Side-chain swaps in a nanobody against an HTH cro/C1-type domain-containing protein

The target, an HTH cro/C1-type domain-containing protein: MSERLANSLKDERARLNLTQADLATLVGVSRKTINTVENEVFVPSALLALKLAAALGKPVEAVFRVEYG

The starting binder, a 124-residue nanobody: DVQLVESGGGLVQPGGSLRLSCAASGRTSSLYAMGWFRQAPGKEREFIGAIYLKIGKTYYAVSEKGRFTISRDNSKNTLYLQMNSLRPEDTAVYYCAAQAPLSRLGREESYDYWGQGTLVTVSS

In silico complex, binder last:
Amino acid sequence: MSERLANSLKDERARLNLTQADLATLVGVSRKTINTVENEVFVPSALLALKLAAALGKPVEAVFRVEYG
Amino acid sequence: DVQLVESGGGLVQPGGSLRLSCAASGRTSSLYAMGWFRQAPGKEREFIGAIYLKIGKTYYAVSEKGRFTISRDNSKNTLYLQMNSLRPEDTAVYYCAAQAPLSRLGREESYDYWGQGTLVTVSS
């Protein structure tokens, strides 16, 4: 598949001075889950994506985007 | 419901220090963040800073770095604002506010609960 779910997680959590572990705590998942989403190894559920965006104080489309190759 | 009660306001001389307290009660387990705002006479309410309750990290408005410190007593659901090197322009009503759910920390519209405020007057 040439499509992927791109994200701004690294930049957005850096803006708030949050580590991957901090963000994981805020949304109730493991740090590894945050790492795999951030690096596009794992495509999150809609629920997780919405929780991540909320924790970052942003609408979900400001954090996640569909991109095509 | 959540209730927020500020205390510690009063008259202080320029250059002085003051510590404000905000006691939270009610269904506080649902709160994601707490913060401080202030409103000087004739001005819009201004964000000072906030704390993420689950992780204990603080976030400040750019203009407030260096003089004000936010801290929390985890066991008492009490938020503090330590204000140092106070100036006459810091004269304002100081408000405690809380969010459930987490949203933009610096946007007053994102806060669901508000205290009634405590007056701080900085004057010789």
């Amino acid at each position: 598949m040439s499509e992927r779910l791109a994200n701004s997680l690294k930049d957005e959590r850096a803006r708030l001075n949050l580590t991957q572990a901090d963000l994981a705590t805020l949304v109730g998942v493991s740090r590894k889950t945050i790492n795999t989403v951030e690096n596009e190894v794992f495509v999150p559920s809609a629920l997780l994506a919405l929780k991540l965006a909320a924790a970052l104080g942003k609408p979900v489309e400001a954090v996640f985007r569909v991109e095509y190759g | 419901d959540v209730q927020l009660v500020e205390s510690g306001g009063g008259l202080v001389q320029p250059g002085g220090s003051l510590r404000l307290s905000c006691a939270a009660s009610g269904r506080t387990s649902s709160l994601y963040a707490m913060g401080w705002f202030r409103q000087a006479p004739g001005k819009e309410r201004e964000f000072i800073g906030a704390i993420y309750l689950k992780i204990g990290k603080t976030y400040y408005a750019v203009s407030e770095k260096g003089r004000f410190t936010i801290s929390r007593d985890n066991s008492k659901n009490t938020l503090y604002l330590q204000m140092n090197s106070l100036r006459p322009e810091d004269t304002a009503v100081y408000y405690c506010a809380a969010q459930a759910p987490l949203s933009r920390l610096g946007r007053e519209e994102s806060y669901d609960y508000w205290g009634q405020g405590t007056l701080v007057t900085v004057s010789s």

The site spans helices and loops of the target, with hydrophobic Leu16, Leu18 and Leu26 beside polar Asn17, Asp22 and Thr25. The starting binder engages it mainly through CDR2, the second of its three binding loops. Binder Tyr52 lies against those leucines, Ile55 against target Asp22 and Thr25, and Tyr59 against target Leu16. Binder Lys57 forms a salt bridge with target Asp22 and a hydrogen bond to the backbone of target Asn17. From CDR3, Arg104 meets target Gly57.

Residues are numbered sequentially along each chain, not by an antibody scheme. Every structure and binding effect here is computed rather than measured. Each trial modifies the current lead, the best design so far, and is compared with it.

Trial 1. Would Tyr52Leu + Arg104His disrupt binding? Result: Yes, predicted binding weakens. Leucine removes the ring covering the target's leucines, and histidine shortens the side chain that reaches target Gly57. The variant has no reliable pose, and either swap could be responsible.

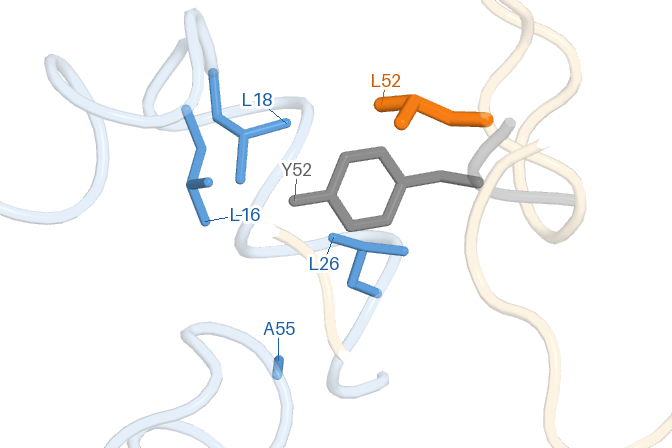
Tyr52Leu near target Leu16, Leu18 and Leu26, with the old side chain gray, the new one orange and target residues blue. Only one of the repeated predictions is pictured each time, with dashes for its possible hydrogen bonds; a bond that most other predictions lack is treated as absent in the text.

Trial 2. If we introduce Tyr52Ile, does binding go down? Result: Yes, it is predicted to drop. The new contacts are uncertain, but since isoleucine is hydrophobic, the target's leucine patch seems to need something more, perhaps tyrosine's particular shape or its hydroxyl.

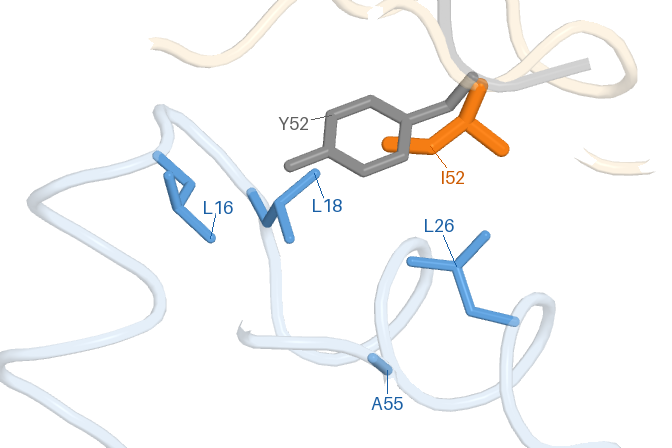
Tyr52Ile beside target Leu16, Leu18, Leu26 and Ala55.

Trial 3. Does Lys54Gly weaken or strengthen the association? Result: It weakens the modelled association. This CDR2 lysine only grazes target Thr25 and Leu26, and the variant cannot be placed reliably, so contacts explain little. Glycine may make the loop too flexible.

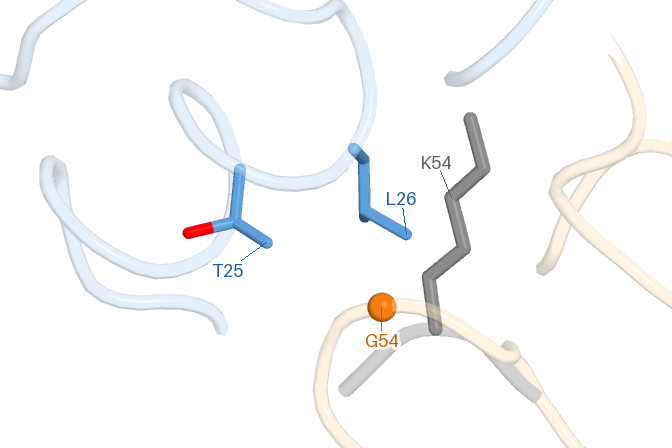
Lys54Gly beside target Thr25 and Leu26.

Trial 4. Say we build Tyr32Ala + Ile55Tyr + Lys57Arg into the binder: gain, loss or no real change? Result: A predicted loss. CDR1 gives up a ring that brushes target Leu26, while both CDR2 residues touching target Asp22 grow. Arginine keeps the positive charge, so crowding is one possibility, but there is no dependable pose to check.

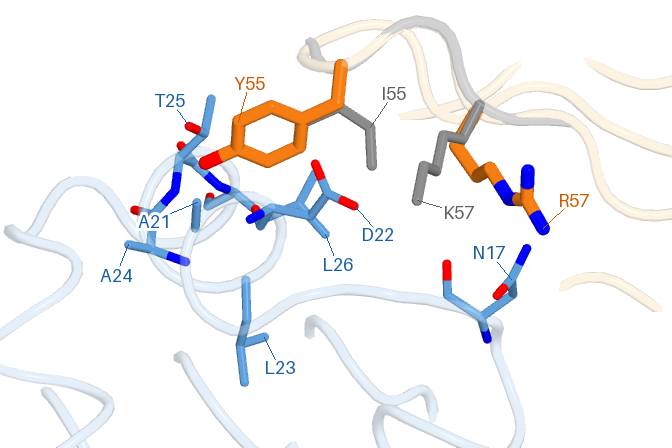
Lys57Arg and Ile55Tyr, laid onto the earlier pose, near target Asn17, Asp22 and Thr25.

Trial 5. Could you say whether Tyr52Leu + Arg104Ser + Ser110Asp improves affinity? Result: No, computed affinity drops. Ser110 in CDR3 has no lasting contact to lose, so suspicion falls on the smaller side chains replacing those at the target's leucines and Gly57. Where they would sit is unresolved.

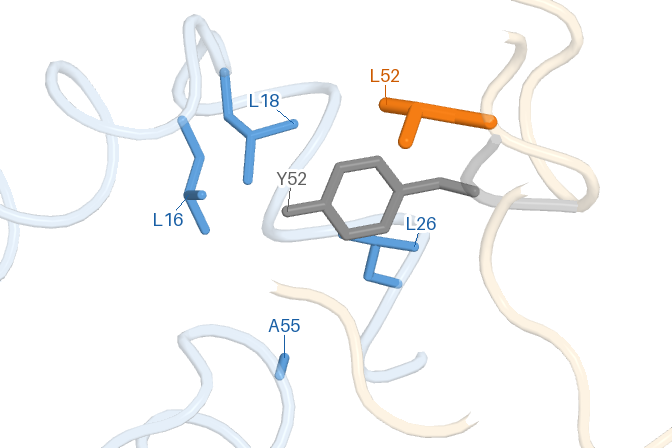
Tyr52Leu with target Leu16, Leu18, Leu26 and Ala55.

Trial 6. Gain, loss or no change from Tyr32Phe + Ile55Ser + Ser103Leu? Result: Loss, by prediction. Of these binder residues, only Ile55 rests firmly on the target, at Asp22 and Thr25. Small, polar serine may fill that space poorly, though the swaps are not separated and no clear pose emerges.

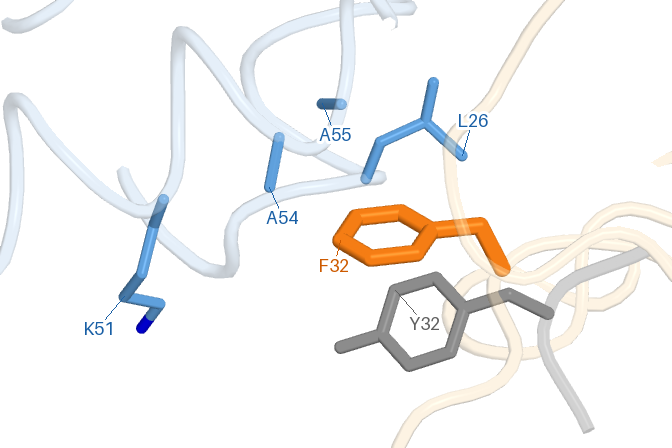
Tyr32Phe near target Leu26, Lys51, Ala54 and Ala55.

Trial 7. Would Ile55Gln disrupt binding? Result: Yes, binding is expected to suffer. Although target Asp22 and Thr25 are polar, their carbon atoms offer a packing surface. Compact, nonpolar isoleucine plausibly fits it better than flexible glutamine, whose contacts remain uncertain.

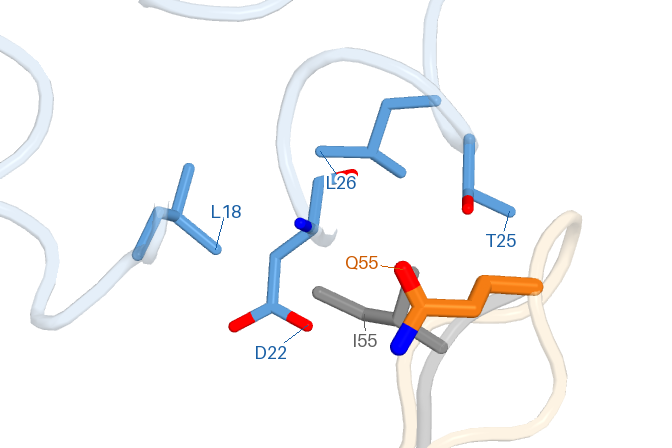
Ile55Gln beside target Leu18, Asp22, Thr25 and Leu26.

Trial 8. If we introduce Ile55Lys + Leu102Ile + Arg104Gln, does binding go down? Result: Yes, modelled binding drops. Lysine could in principle pair with target Asp22, but no trustworthy pose supports this. It replaces isoleucine's packing, while the CDR3 swaps alter a glancing contact with target Ala54 and a firmer one with target Gly57, so the cause stays open.

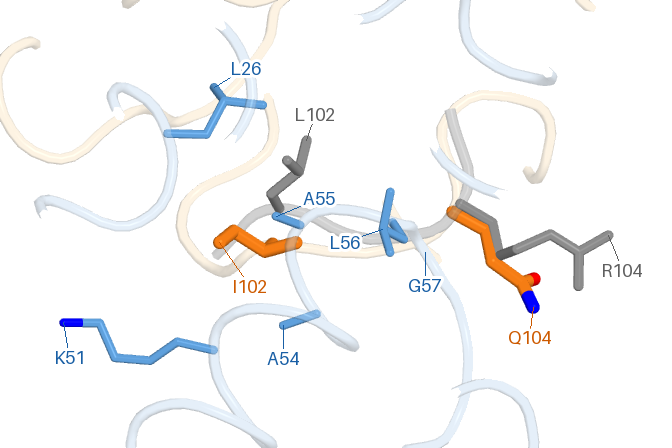
Arg104Gln and Leu102Ile, laid onto the earlier pose, near target Ala54, Ala55 and Gly57.

Trial 9. Does Tyr52Asp + Lys57Val weaken or strengthen the association? Result: It is predicted to weaken it. Aspartate would bring a charge to the target's leucines, and valine's side chain can form neither the salt bridge to target Asp22 nor the hydrogen bond to target Asn17. Both look costly, though the variant's placement is unknown.

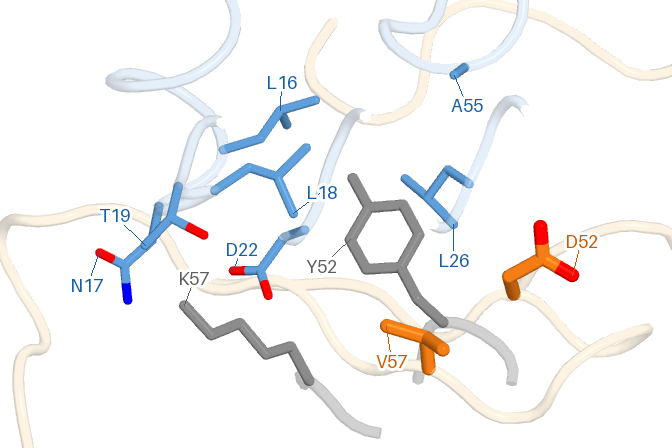
Tyr52Asp and Lys57Val near target Leu16, Asn17, Leu18, Asp22 and Leu26.

Trial 10. Say we make Tyr32Asn + Tyr52Ile: gain, loss or no real change? Result: A computed loss. Two rings near target Leu26 disappear, and the binder finds no convincing pose. Tyr52Ile is unfavorable alone, and asparagine in CDR1 does not rescue it.

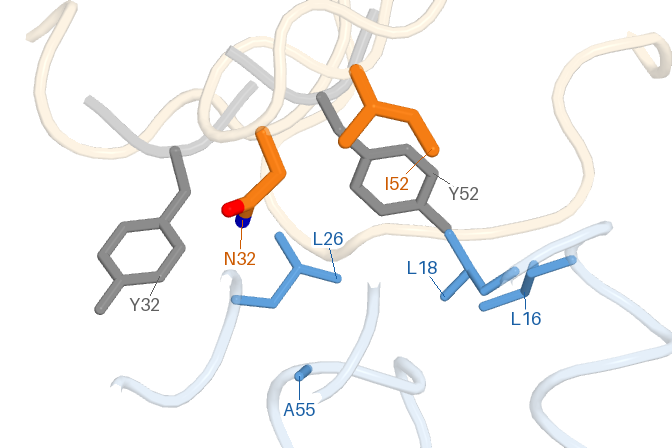
Tyr52Ile and Tyr32Asn near target Leu16, Leu18, Leu26 and Ala55.

Trial 11. Can you tell whether Lys54Thr + Ile55Gln + Leu102Val improves affinity? Result: No, predicted affinity falls. Binder Lys54 and Leu102 touch the target only lightly, and the new contacts cannot be assigned. Losing isoleucine at target Asp22 and Thr25 may be enough, as in trial 7.

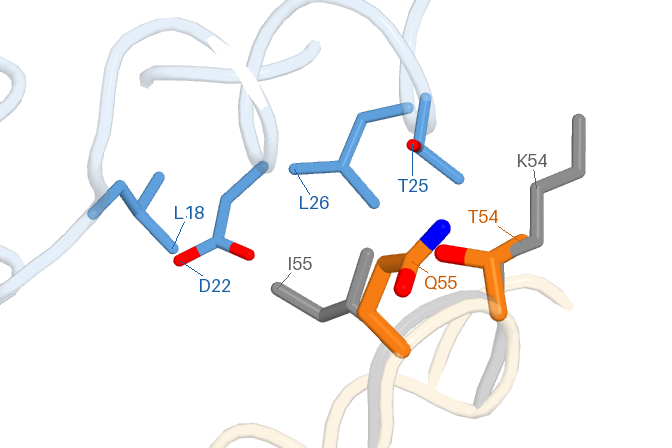
Ile55Gln and Lys54Thr, laid onto the earlier pose, near target Asp22, Thr25 and Leu26.

Trial 12. Gain, loss or no change from Lys54His + Lys57Asn + Leu102Trp? Result: Loss of modelled binding. Asparagine lacks the charge that pairs with target Asp22, while rings replace side chains that skim target Thr25, Leu26 and Ala54. Without a reliable pose or single swaps, lost charge and poor fit cannot be told apart.

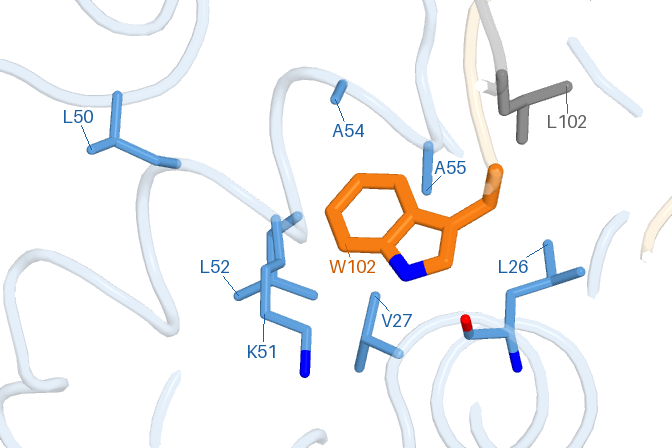
Leu102Trp near target Leu26, Lys51, Ala54 and Ala55.

Trial 13. Would Pro101Val + Glu108Thr disrupt binding? Result: No, it enhances predicted binding. Neither original CDR3 residue holds a steady contact. Now Val101 rests on target Gly57, while Thr108 still makes none. The pose shifts: binder Tyr52 hydrogen-bonds to the backbone of target Leu16, and binder Leu102 makes a backbone-to-backbone hydrogen bond with target Ala55. Binder Arg104 also nears target Arg15, a potentially repulsive pairing. Removing proline's constraint may let the loop settle, but neither swap is tested alone. Both enter the current lead.

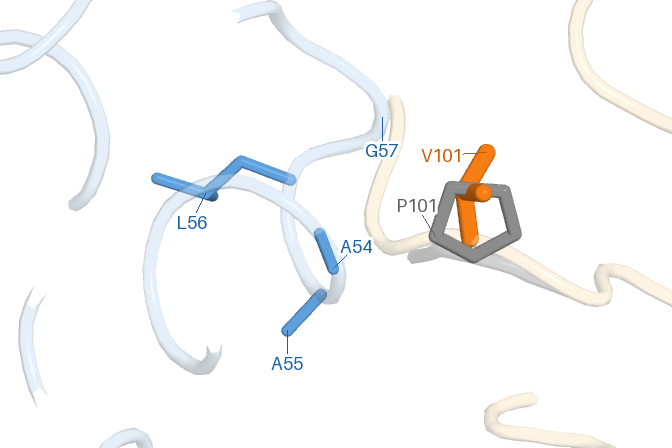
Pro101Val near target Ala54, Ala55, Leu56 and Gly57, with the old binder laid onto the new pose.

Trial 14. If we introduce Tyr32Ser + Tyr59Leu + Leu105Phe, does binding go down? Result: No, it is predicted to go up. In the current lead, Tyr32 lies against target Leu26 and Ala55, contacts that serine gives up. Binder Tyr59 touches target Asn17 and hydrogen-bonds to its backbone, whereas Leu59 meets target Leu16. In CDR3, Phe105 reaches target Gly57, where leucine had no steady contact. Glycine leaves its backbone exposed, which may suit a flat ring.

The pose shifts again. Binder Tyr52 moves its hydrogen bond from the backbone of target Leu16 to that of target Ala55, and binder Arg104 meets target Pro59. Binder Lys54 and Val101 lose their packing against target Leu26 and Gly57, respectively. No single swap can take the credit, and all three are carried forward.

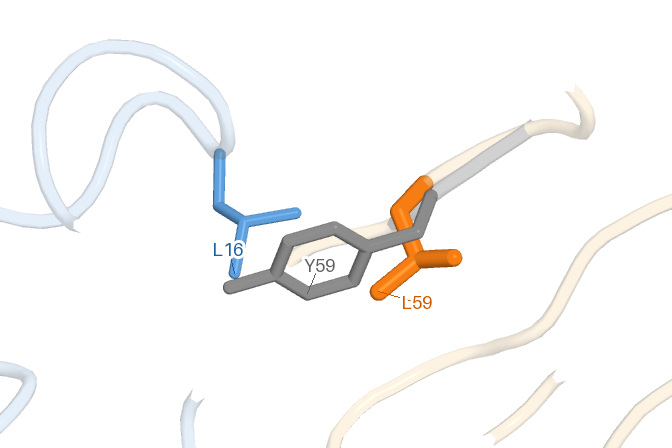
Tyr59Leu beside target Leu16, with the old binder laid onto the new pose.

Trial 15. Does Tyr52Thr weaken or strengthen the association? Result: It greatly weakens the computed association. Binder Tyr52 both covers target Leu18 and Leu26 and hydrogen-bonds to the backbone of target Ala55. Threonine has a hydroxyl but probably lacks the reach for both jobs, and no credible pose remains.

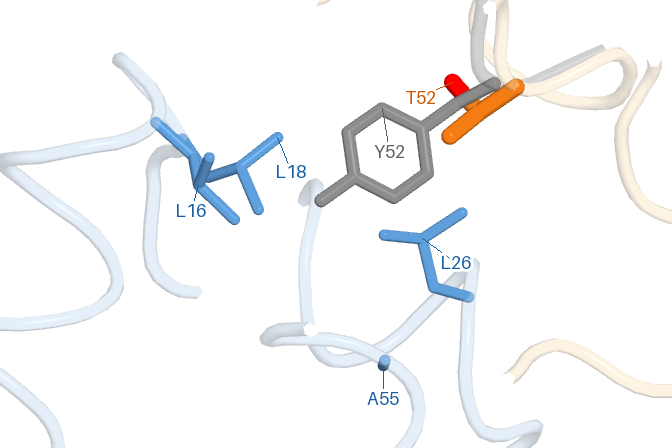
Tyr52Thr near target Leu16, Leu18, Leu26 and Ala55.

Trial 16. Say we build in Tyr52Trp + Ile55Tyr + Ser103Leu: gain, loss or no real change? Result: A large predicted loss. Tryptophan is aromatic but bulkier than tyrosine and lacks its hydroxyl. Another ring replaces binder Ile55, which fits against target Asp22, Thr25 and Leu26, while binder Ser103 only brushes target Ala54 and Gly57. An overfilled CDR2 interface is plausible, but the swaps come together and the pose is unresolved.

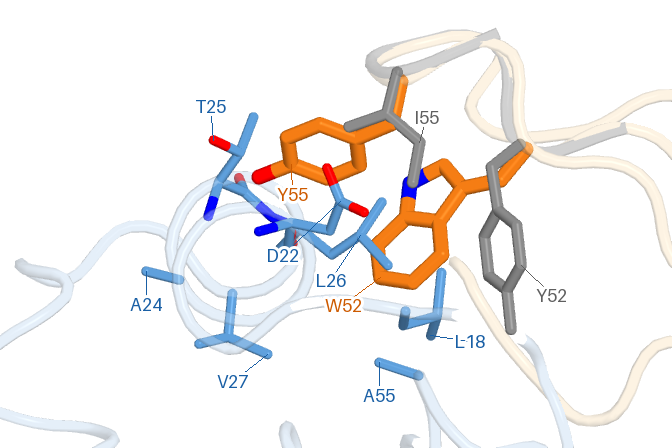
Ile55Tyr and Tyr52Trp, laid onto the earlier pose, near target Leu18, Asp22, Thr25 and Leu26.

Trial 17. Could you say whether Ala33Ile improves affinity? Result: Yes, predicted affinity improves. Neither side chain at this CDR1 position makes steady contact with the target, so the effect appears indirect. Binder Phe105 gains packing against target Leu16 and Leu56, while binder Leu59 loses target Leu16. The larger isoleucine may reshape packing among the binder's loops in a way that positions Phe105. The swap is kept.

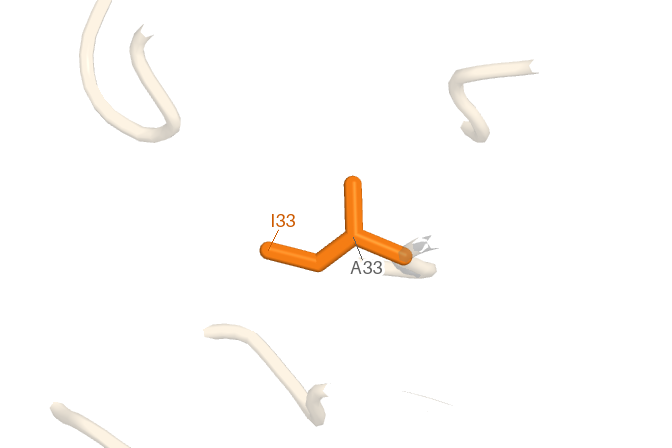
Ala33Ile, with no target residue close enough to be drawn.

The best design is that of trial 17, carrying Tyr32Ser + Ala33Ile + Tyr59Leu + Pro101Val + Leu105Phe + Glu108Thr. It is predicted to bind far better than the start, and its interface is modelled with confidence.

Its sequence: DVQLVESGGGLVQPGGSLRLSCAASGRTSSLSIMGWFRQAPGKEREFIGAIYLKIGKTLYAVSEKGRFTISRDNSKNTLYLQMNSLRPEDTAVYYCAAQAVLSRFGRTESYDYWGQGTLVTVSS

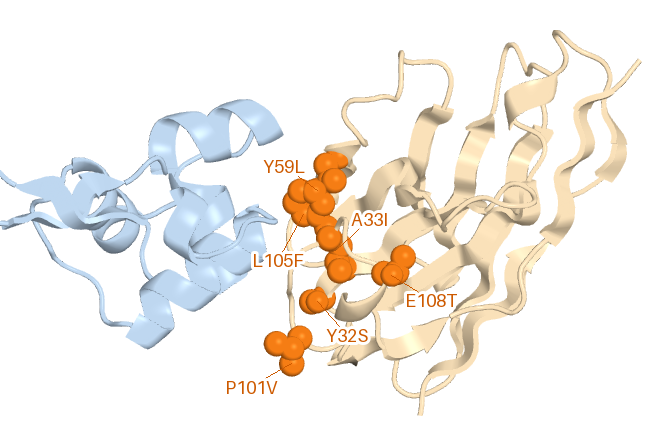
The whole final complex, with the target pale blue, the binder pale orange and side chains that differ from the start as orange spheres.

What does this target want from a binder? In CDR2, the predictions favor tyrosine at 52, covering target Leu18 and Leu26 and hydrogen-bonding to the backbone of target Ala55, and compact, nonpolar isoleucine at 55, against target Asp22, Thr25 and Leu26. They also favor binder Lys57, paired with target Asp22 and the backbone of target Asn17, although it is only ever swapped alongside other residues.

In CDR3, the favored design sets aliphatic Leu102 against target Leu26 and Ala55, long Arg104 along target Gly57 and Lys58, and aromatic Phe105 against target Leu16, Leu56 and Gly57. Binder Ile33 appears to help from outside the interface.

The predictions argue against glycine at binder position 54, smaller side chains at 52 and glutamine at 55. On the weaker evidence of combined swaps, they also discourage tryptophan at 52, small, charged or aromatic replacements at 55, and removing the charge at 57. Overall, they favor preserving the CDR2 core while adjusting the residues around it so that CDR3 engages more of the target.